# Editing a minibinder against a carboxymuconolactone decarboxylase-like protein

The target is a bacterial carboxymuconolactone decarboxylase-like domain-containing protein.

Target sequence: MNKKIEEMVALGAAYALHCRPCMEYHKQQALEAGLTQEEMQAAIGVAEAVREGAGRKNKSFAEDLFGSLKAEGCCPAGSACCP

Starting binder, 87 residues: SSDSDEFIKALKKFMKKNKEIVSKLAKRIAEEPTIDTAIEVVDEFLESKGDPDFSELKAAIAIAIMGLASKDNPEVKDFFMDILKKA

Predicted structure:
Amino acid sequence: MNKKIEEMVALGAAYALHCRPCMEYHKQQALEAGLTQEEMQAAIGVAEAVREGAGRKNKSFAEDLFGSLKAEGCCPAGSACCP
Amino acid sequence: SSDSDEFIKALKKFMKKNKEIVSKLAKRIAEEPTIDTAIEVVDEFLESKGDPDFSELKAAIAIAIMGLASKDNPEVKDFFMDILKKA
Repeated sequence: MNKKIEEMVALGAAYALHCRPCMEYHKQQALEAGLTQEEMQAAIGVAEAVREGAGRKNKSFAEDLFGSLKAEGCCPAGSACCP
Repeated sequence: SSDSDEFIKALKKFMKKNKEIVSKLAKRIAEEPTIDTAIEVVDEFLESKGDPDFSELKAAIAIAIMGLASKDNPEVKDFFMDILKKA
């Protein structure tokens, strides 16, 4: 196992665990190990994909019940949801 | 996103194809849920693949992350167990 792979695992794990100090530390370790920005982003992206996949069941249930879920469901001009 | 959906679809197929080793690695993480253990299980999983490509590396990372996050995240635990239970 090379150090680059180990730091990719650490980055993804830090993200998944919501540990901001861990993410800061392992970014520095990843740079020292020679990871590119793309490789670091890939590690975080894997963790984000897992988070999104794990939430899919609940999201689908809500979408079946309430329709498409959007934070930007603003009304026309001047309403309370679109100042 | 569709990219995330495609990755998760491929990940599920990969885990079901490798269900025995994935379950074994998950058990190791559950016994000692640390980043160091996650690193160790990825190393072991990739060695079992011989010459893993980048897609297999991402799958190994995802498996370790699911195992680790399952400790305190019931949604991740249910997701992980559903994949392993049905195949």

All structures and binding effects here are computed estimates that only experiments could confirm.

## Variant 1

Problem: The template, meaning the best binder so far, is initially the starting design. Should its Ile39Tyr/Leu46Ile/Phe79Ser variant be considered a gain in binding?

Solution: No, predicted binding falls sharply. In the template, Ile39 lies against target Glu6 and Val9, Leu46 against Ile5, and Phe79 against Gly53 and Ala54. The variant cannot be placed reliably. Small, polar serine probably leaves the target's glycine and alanine uncovered, though either other edit could contribute.

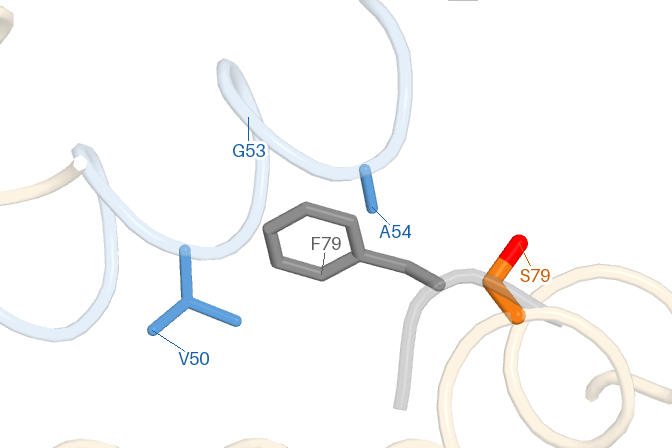
Phe79Ser overlaid on the template's pose near Val50, Gly53 and Ala54, with the old side chain gray, the new one orange and target residues blue. Throughout, dashed lines are the polar contacts of just the one model drawn; the text follows the consensus of the predictions, so the two can differ.

## Variant 2

Problem: If Asp5Trp/Lys58Trp were adopted, would it be worth keeping?

Solution: No, computed binding declines steeply, and the pose becomes uncertain. The template's Asp5 forms a salt bridge with target Arg56, and its Lys58 rests on target Val46. Tryptophan cannot supply that bridge and may be too bulky beside Val46.

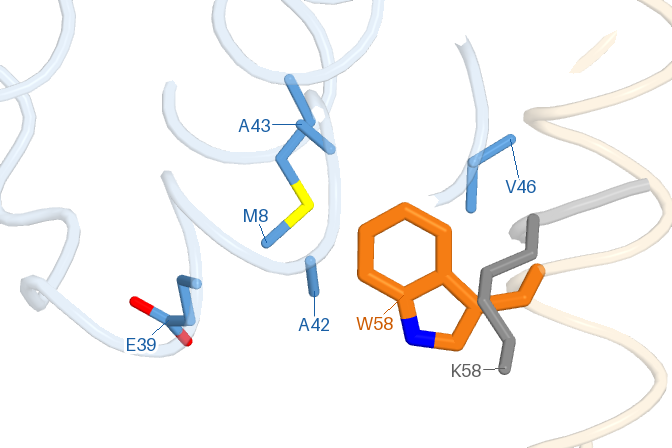
Lys58Trp near target Met8, Ala42 and Val46.

## Variant 3

Problem: True or false: Asp5Met/Phe79Leu would outperform the template.

Solution: False, it is predicted to do far worse, with no dependable pose. Methionine removes the charge that pairs with target Arg56, while leucine replaces the flat ring over target Gly53 and Ala54. Either loss could be responsible.

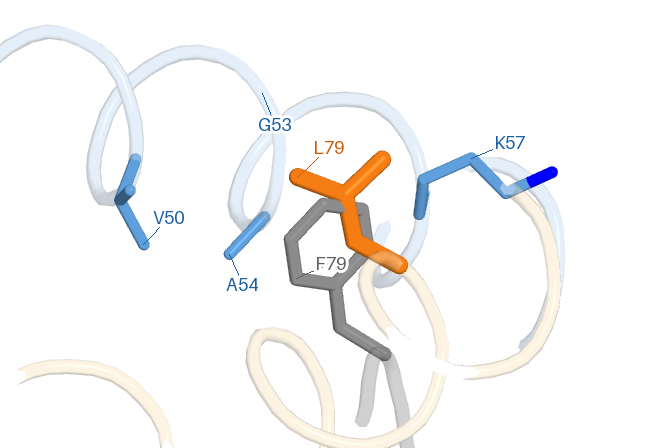
Phe79Leu near target Val50, Gly53, Ala54 and Lys57.

## Variant 4

Problem: Does Arg28Lys/Pro52Val hold the target as well as the template does?

Solution: Yes, it is predicted to bind better, and becomes the template. Neither position, in the binder's first helix and a loop respectively, makes lasting target contact before or after. Elsewhere, binder Ile35 gains target Leu17, and binder Leu57 loses target Met8. These shifts do not clearly explain the improvement.

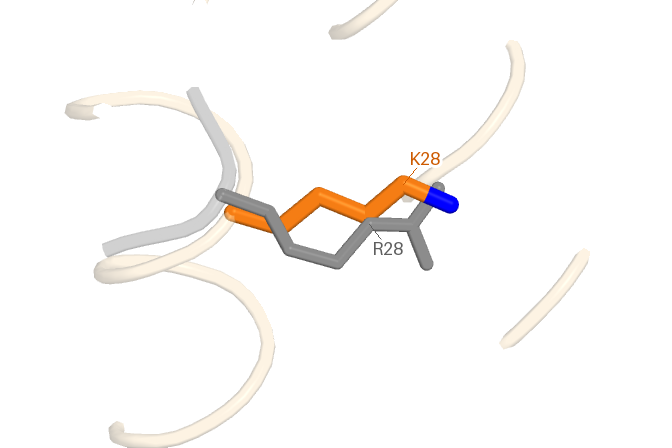
Arg28Lys, with no target residue close enough to draw.

## Variant 5

Problem: Does Ile35Leu/Lys58Leu/Glu75Ala gain or lose affinity?

Solution: It gains predicted affinity, and all its edits pass into the template. Position 35 keeps target Ala10 and trades Ala13 and Leu17 for Val9. Leu58 adds target Ala42 to the existing Val46 contact, and Ala75 adds target Ala54 to Asn58.

Elsewhere, binder Ser4, Phe54 and Val76 reach target Ala49, Glu39 and Ala54, respectively. Binder Ile65 loses target Ala47, and binder Asp78 loses its salt bridge with target Lys57. Replacing charged side chains with nonpolar ones plausibly suits these largely hydrophobic patches, but no edit can take sole credit.

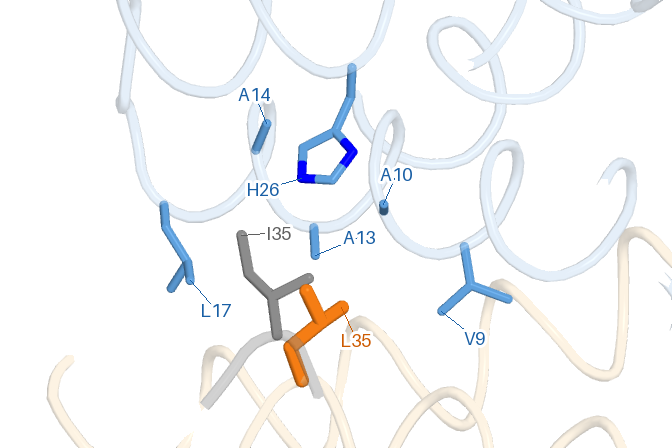
Ile35Leu near target Val9, Ala10, Ala13 and Leu17.

## Variant 6

Problem: Should Phe54Met/Ile65Val/Val76Leu count as a gain in binding?

Solution: No, the predicted loss is large. In the third helix, Met54 gives up phenylalanine's contacts with target Met8, Glu39 and Ala42. Val65 still meets target Gly12, and Leu76 adds target Val50 to Ala54. Binder Ile8 and Leu35 also lose target Ala49 and Val9, respectively. The missing ring is the likeliest cause, although it is not tested alone.

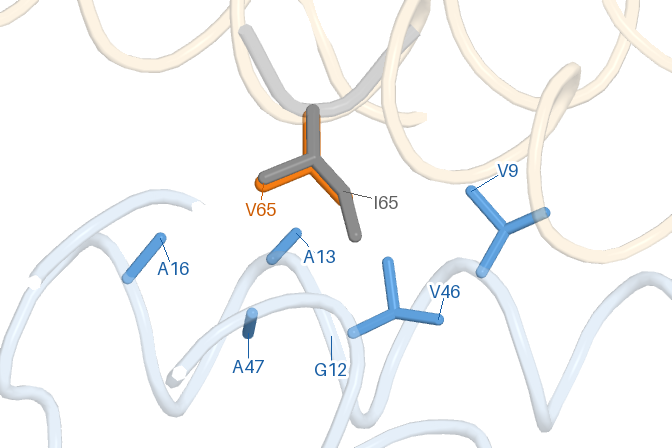
Ile65Val near target Val9, Gly12, Ala13 and Ala47.

## Variant 7

Problem: Would Leu35Val/Phe79Arg be worth adopting?

Solution: No, modelled binding drops heavily, leaving no trustworthy pose. Valine may be too short to reach target Val9 and Ala10 as Leu35 does. Phe79 now covers target Gly53, Ala54 and Lys57, so arginine would bring positive charge to a nonpolar spot beside a lysine.

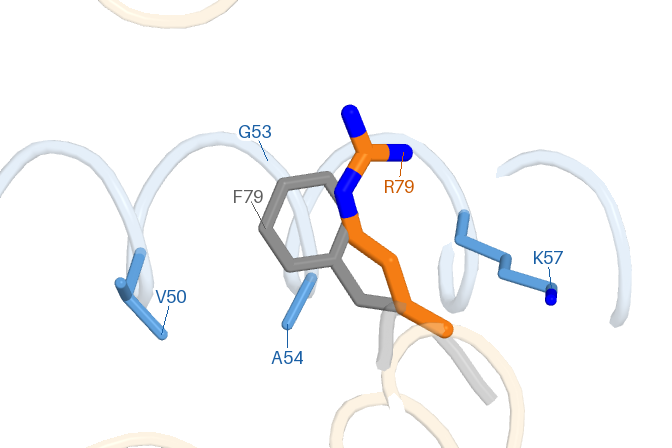
Phe79Arg near target Gly53, Ala54 and Lys57.

## Variant 8

Problem: True or false: Phe54Trp/Leu58Ile would beat the template.

Solution: False, it is expected to fall far behind, and its placement is unresolved. The template's Phe54 and Leu58 share target Ala42, with Phe54 also touching Met8 and Glu39, and Leu58 touching Val46. Both edits preserve hydrophobic character, which suggests that shape matters: the larger ring or isoleucine's branch near the backbone may fit poorly.

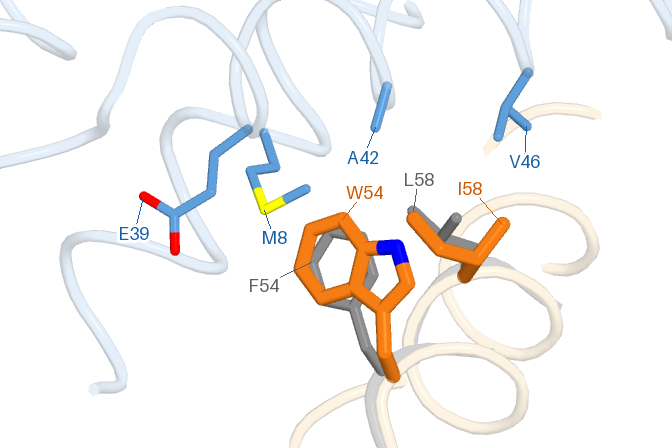
Phe54Trp/Leu58Ile near target Met8, Glu39, Ala42 and Val46.

## Variant 9

Problem: Does Ile8Thr/Ala62Gly hold on as well as the template?

Solution: No, its predicted hold is weaker. Thr8 loses isoleucine's contact with target Ala49, while position 62 only grazes target Val46 and Val50 in either form. Binder Ser1 loses its backbone hydrogen bond to target Glu52. Binder Ser4 swaps its own Glu52 bond for a backbone-mediated one, packs against that residue and bonds to the backbone of target Gly53. These rearrangements apparently cannot offset lost nonpolar packing or glycine's tendency to loosen a helix.

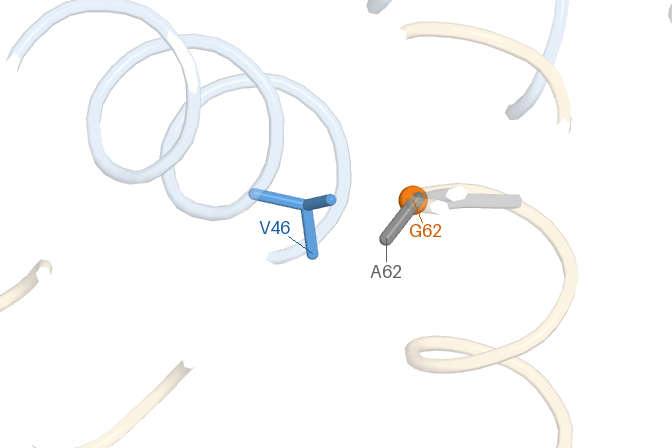
Ala62Gly near target Val46.

## Variant 10

Problem: Does affinity rise or fall with Ser1Thr/Ala75Lys/Phe79Leu?

Solution: Computed affinity falls greatly, and no credible pose emerges. The template's Ser1 makes a backbone hydrogen bond with target Glu52, which threonine could in principle keep. More suspect are the long, charged lysine where Ala75 meets target Ala54 and Asn58, and the removal of the neighbouring Phe79 ring.

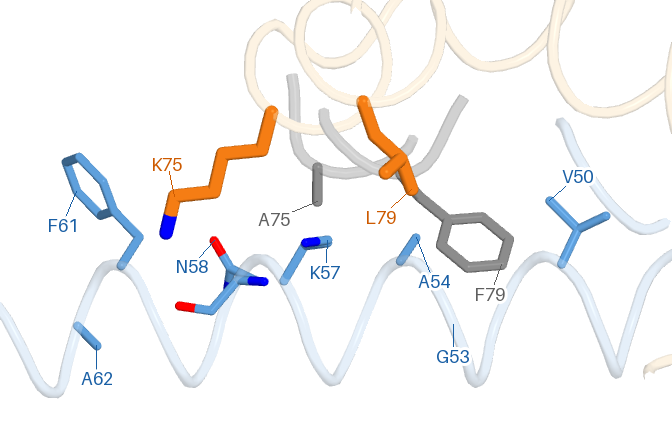
Phe79Leu/Ala75Lys overlaid on the template's pose near target Gly53, Ala54, Lys57 and Asn58.

## Variant 11

Problem: Should Ile61Val/Phe79Leu be considered a gain in binding?

Solution: No, predicted binding is much weaker. Val61 retains target Met8 and Val9, while Leu79 keeps target Gly53 and Ala54 but exchanges Lys57 for Val50.

In the second helix, binder Ile39 and Val42 lose target Val9, and Asp43 loses target Met1. New contacts join binder Ser4, Val42 and Ala64 to target Glu52, Ile5 and Val9, respectively. The smaller side chains may let the binder settle differently, so keeping similar partners need not mean keeping the fit.

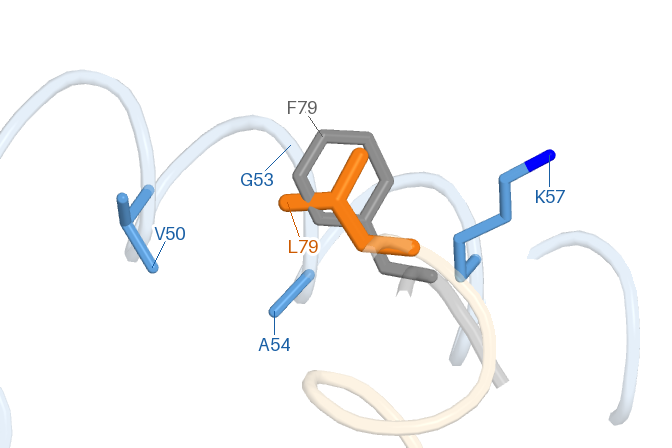
Phe79Leu beside target Val50, Gly53, Ala54 and Lys57.

## Variant 12

Problem: If Ile8Ala/Ala38Arg were adopted, would it be worth keeping?

Solution: No, expected binding declines severely, and the complex cannot be modelled with confidence. Alanine probably cannot span the distance from binder position 8 to target Ala49. Binder Ala38 just brushes target Val9, where arginine could crowd a hydrophobic surface with bulk and charge.

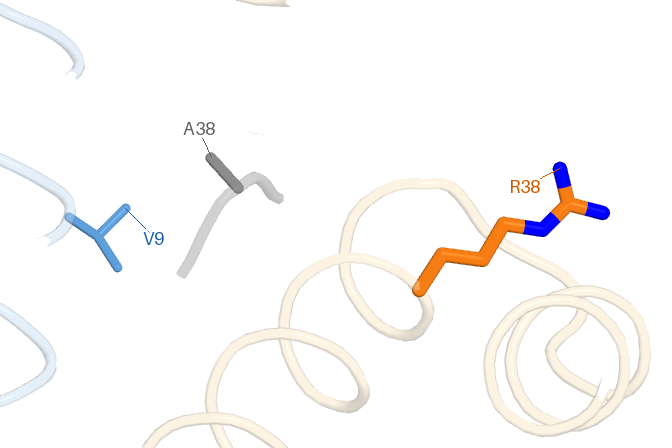
Ala38Arg overlaid on the template's pose near target Val9.

## Variant 13

Problem: True or false: Phe79Ile/Asp82Ser would outperform the template.

Solution: False, it is predicted to underperform badly and has no reliable pose. Both original residues, in the fourth helix, touch target Lys57, and Asp82 also forms a salt bridge with it. Serine removes that charge pairing, and isoleucine may cover target Gly53 and Ala54 less well than a ring.

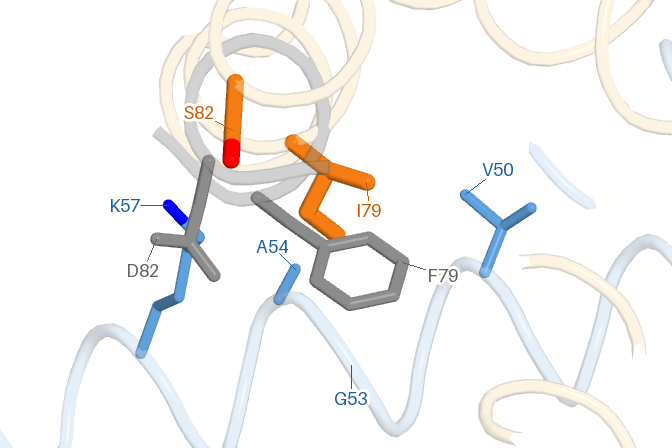
Phe79Ile/Asp82Ser near target Gly53, Ala54 and Lys57.

## Variant 14

Problem: Does Leu58Ala/Leu68Ile/Phe79Leu keep the template's hold on the target?

Solution: No, the modelled hold is far weaker and the pose doubtful. Ala58 shortens the side chain facing target Ala42 and Val46, Ile68 reshapes the one facing Ala13 and Leu17, and Leu79 removes the ring beside Gly53. Packing may therefore suffer at several separate sites.

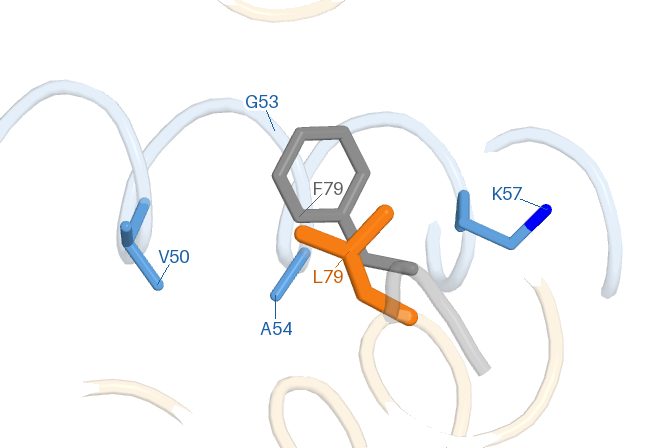
Phe79Leu among target Val50, Gly53, Ala54 and Lys57.

## Variant 15

Problem: Does Ile8Met/Leu35Met/Val42Ser gain or lose affinity?

Solution: It loses a great deal of predicted affinity, and its position on the target is uncertain. The template's Leu35 and Val42 both contact target Val9, while Ile8 meets target Ala49. Polar serine is probably a poor partner for valine, and the flexible methionines may pack less snugly than the branched residues they replace.

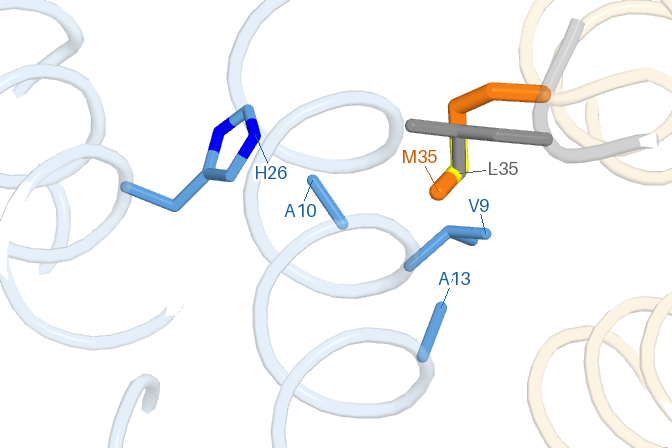
Leu35Met near target Val9, Ala10 and Ala13.

## Variant 16

Problem: Should Ala38Arg/Ala62Val/Met66Ile count as a gain in binding?

Solution: No, computed binding is far poorer, without a convincing pose. Arg38 again introduces charge beside target Val9. Binder Ala62 lightly touches target Val46 and Val50, and Met66 rests on Val50. Their replacements both branch close to the backbone, which could crowd this patch or strain the third helix.

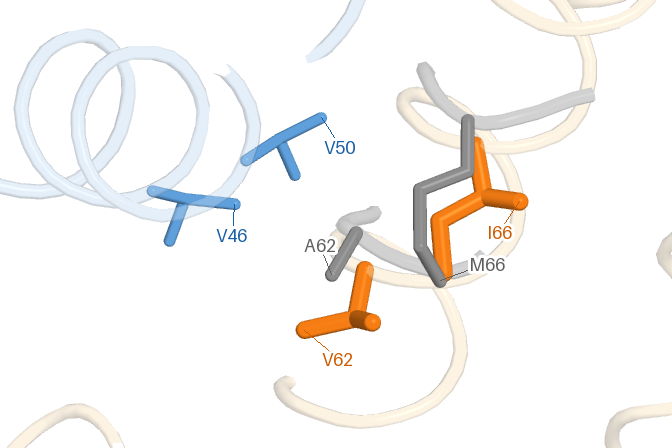
Ala62Val/Met66Ile overlaid on the template's pose near target Val46 and Val50.

## Variant 17

Problem: Would Ser1Ala/Phe79Lys be worth adopting?

Solution: No, the predicted decline is large, and no pose can be trusted. Ala1 could in principle preserve serine's backbone hydrogen bond with target Glu52. Suspicion therefore falls mainly on Lys79, which replaces the ring over target Gly53 and Ala54 and may repel target Lys57.

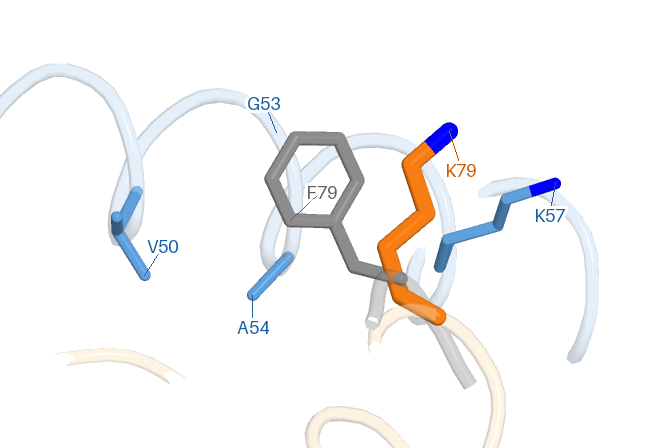
Phe79Lys overlaid on the template's pose near target Gly53, Ala54 and Lys57.

## Variant 18

Problem: True or false: Phe7Ser/Ala62Met would beat the template.

Solution: False, the two are predicted roughly to tie, so the template stays. Ser7 only skims target Val46 and Ala49, which phenylalanine covers. Met62 turns alanine's glancing contact into packing against target Val46, Ala49 and Val50.

Binder Ser4, Ile65 and Val76 gain packing with target Glu52, Ala47 and Val50, respectively, while Ile8 loses target Ala49 and Phe79 loses target Lys57. Methionine plausibly compensates for the missing ring by covering the same patch from another helix.

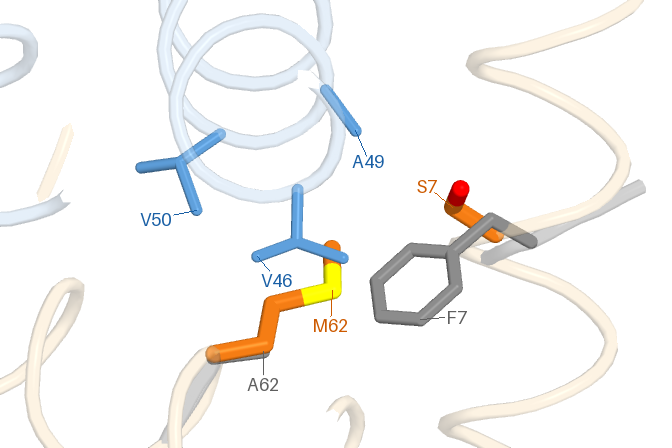
Ala62Met/Phe7Ser near target Val46, Ala49 and Val50.

## What the predictions favor

The best design is variant 5, carrying Arg28Lys/Ile35Leu/Pro52Val/Lys58Leu/Glu75Ala. It has a confidently modelled interface and is predicted to bind far better than the starting design.

Final sequence: SSDSDEFIKALKKFMKKNKEIVSKLAKKIAEEPTLDTAIEVVDEFLESKGDVDFSELLAAIAIAIMGLASKDNPAVKDFFMDILKKA

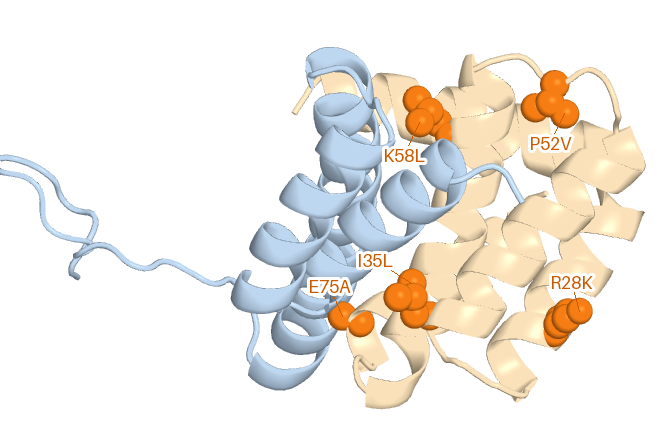
The final complex, with the target pale blue, the binder pale orange and side chains that differ from the start as orange spheres.

The predictions favor closely fitted nonpolar side chains against the target's helices, though edits always come in groups, so each preference is an inference. Binder Leu35, Ile39, Val42 and Ile61 surround target Val9, with Leu46, Leu57, Ile65 and Leu68 covering the stretch from Ile5 to Leu17. Binder Phe54 and Leu58 cover target Ala42, and Phe7, Ile8 and Met66 cover the patch from Val46 to Val50, where Met62 may be able to stand in for Phe7.

Around target Gly53 and Ala54, the favored arrangement is the flat Phe79 ring with small Ala75 and Val76 nearby. Every variant replacing Phe79 has far worse predicted binding. At the edges, binder Asp5 and Asp82 pair with target Arg56 and Lys57, while Ser1 and Ser4 hydrogen bond to target Glu52.

The predictions argue against replacing Phe54 or Phe79, shrinking Ile8 or Leu58, removing those aspartates, or putting positive charge at binder positions 38, 75 or 79.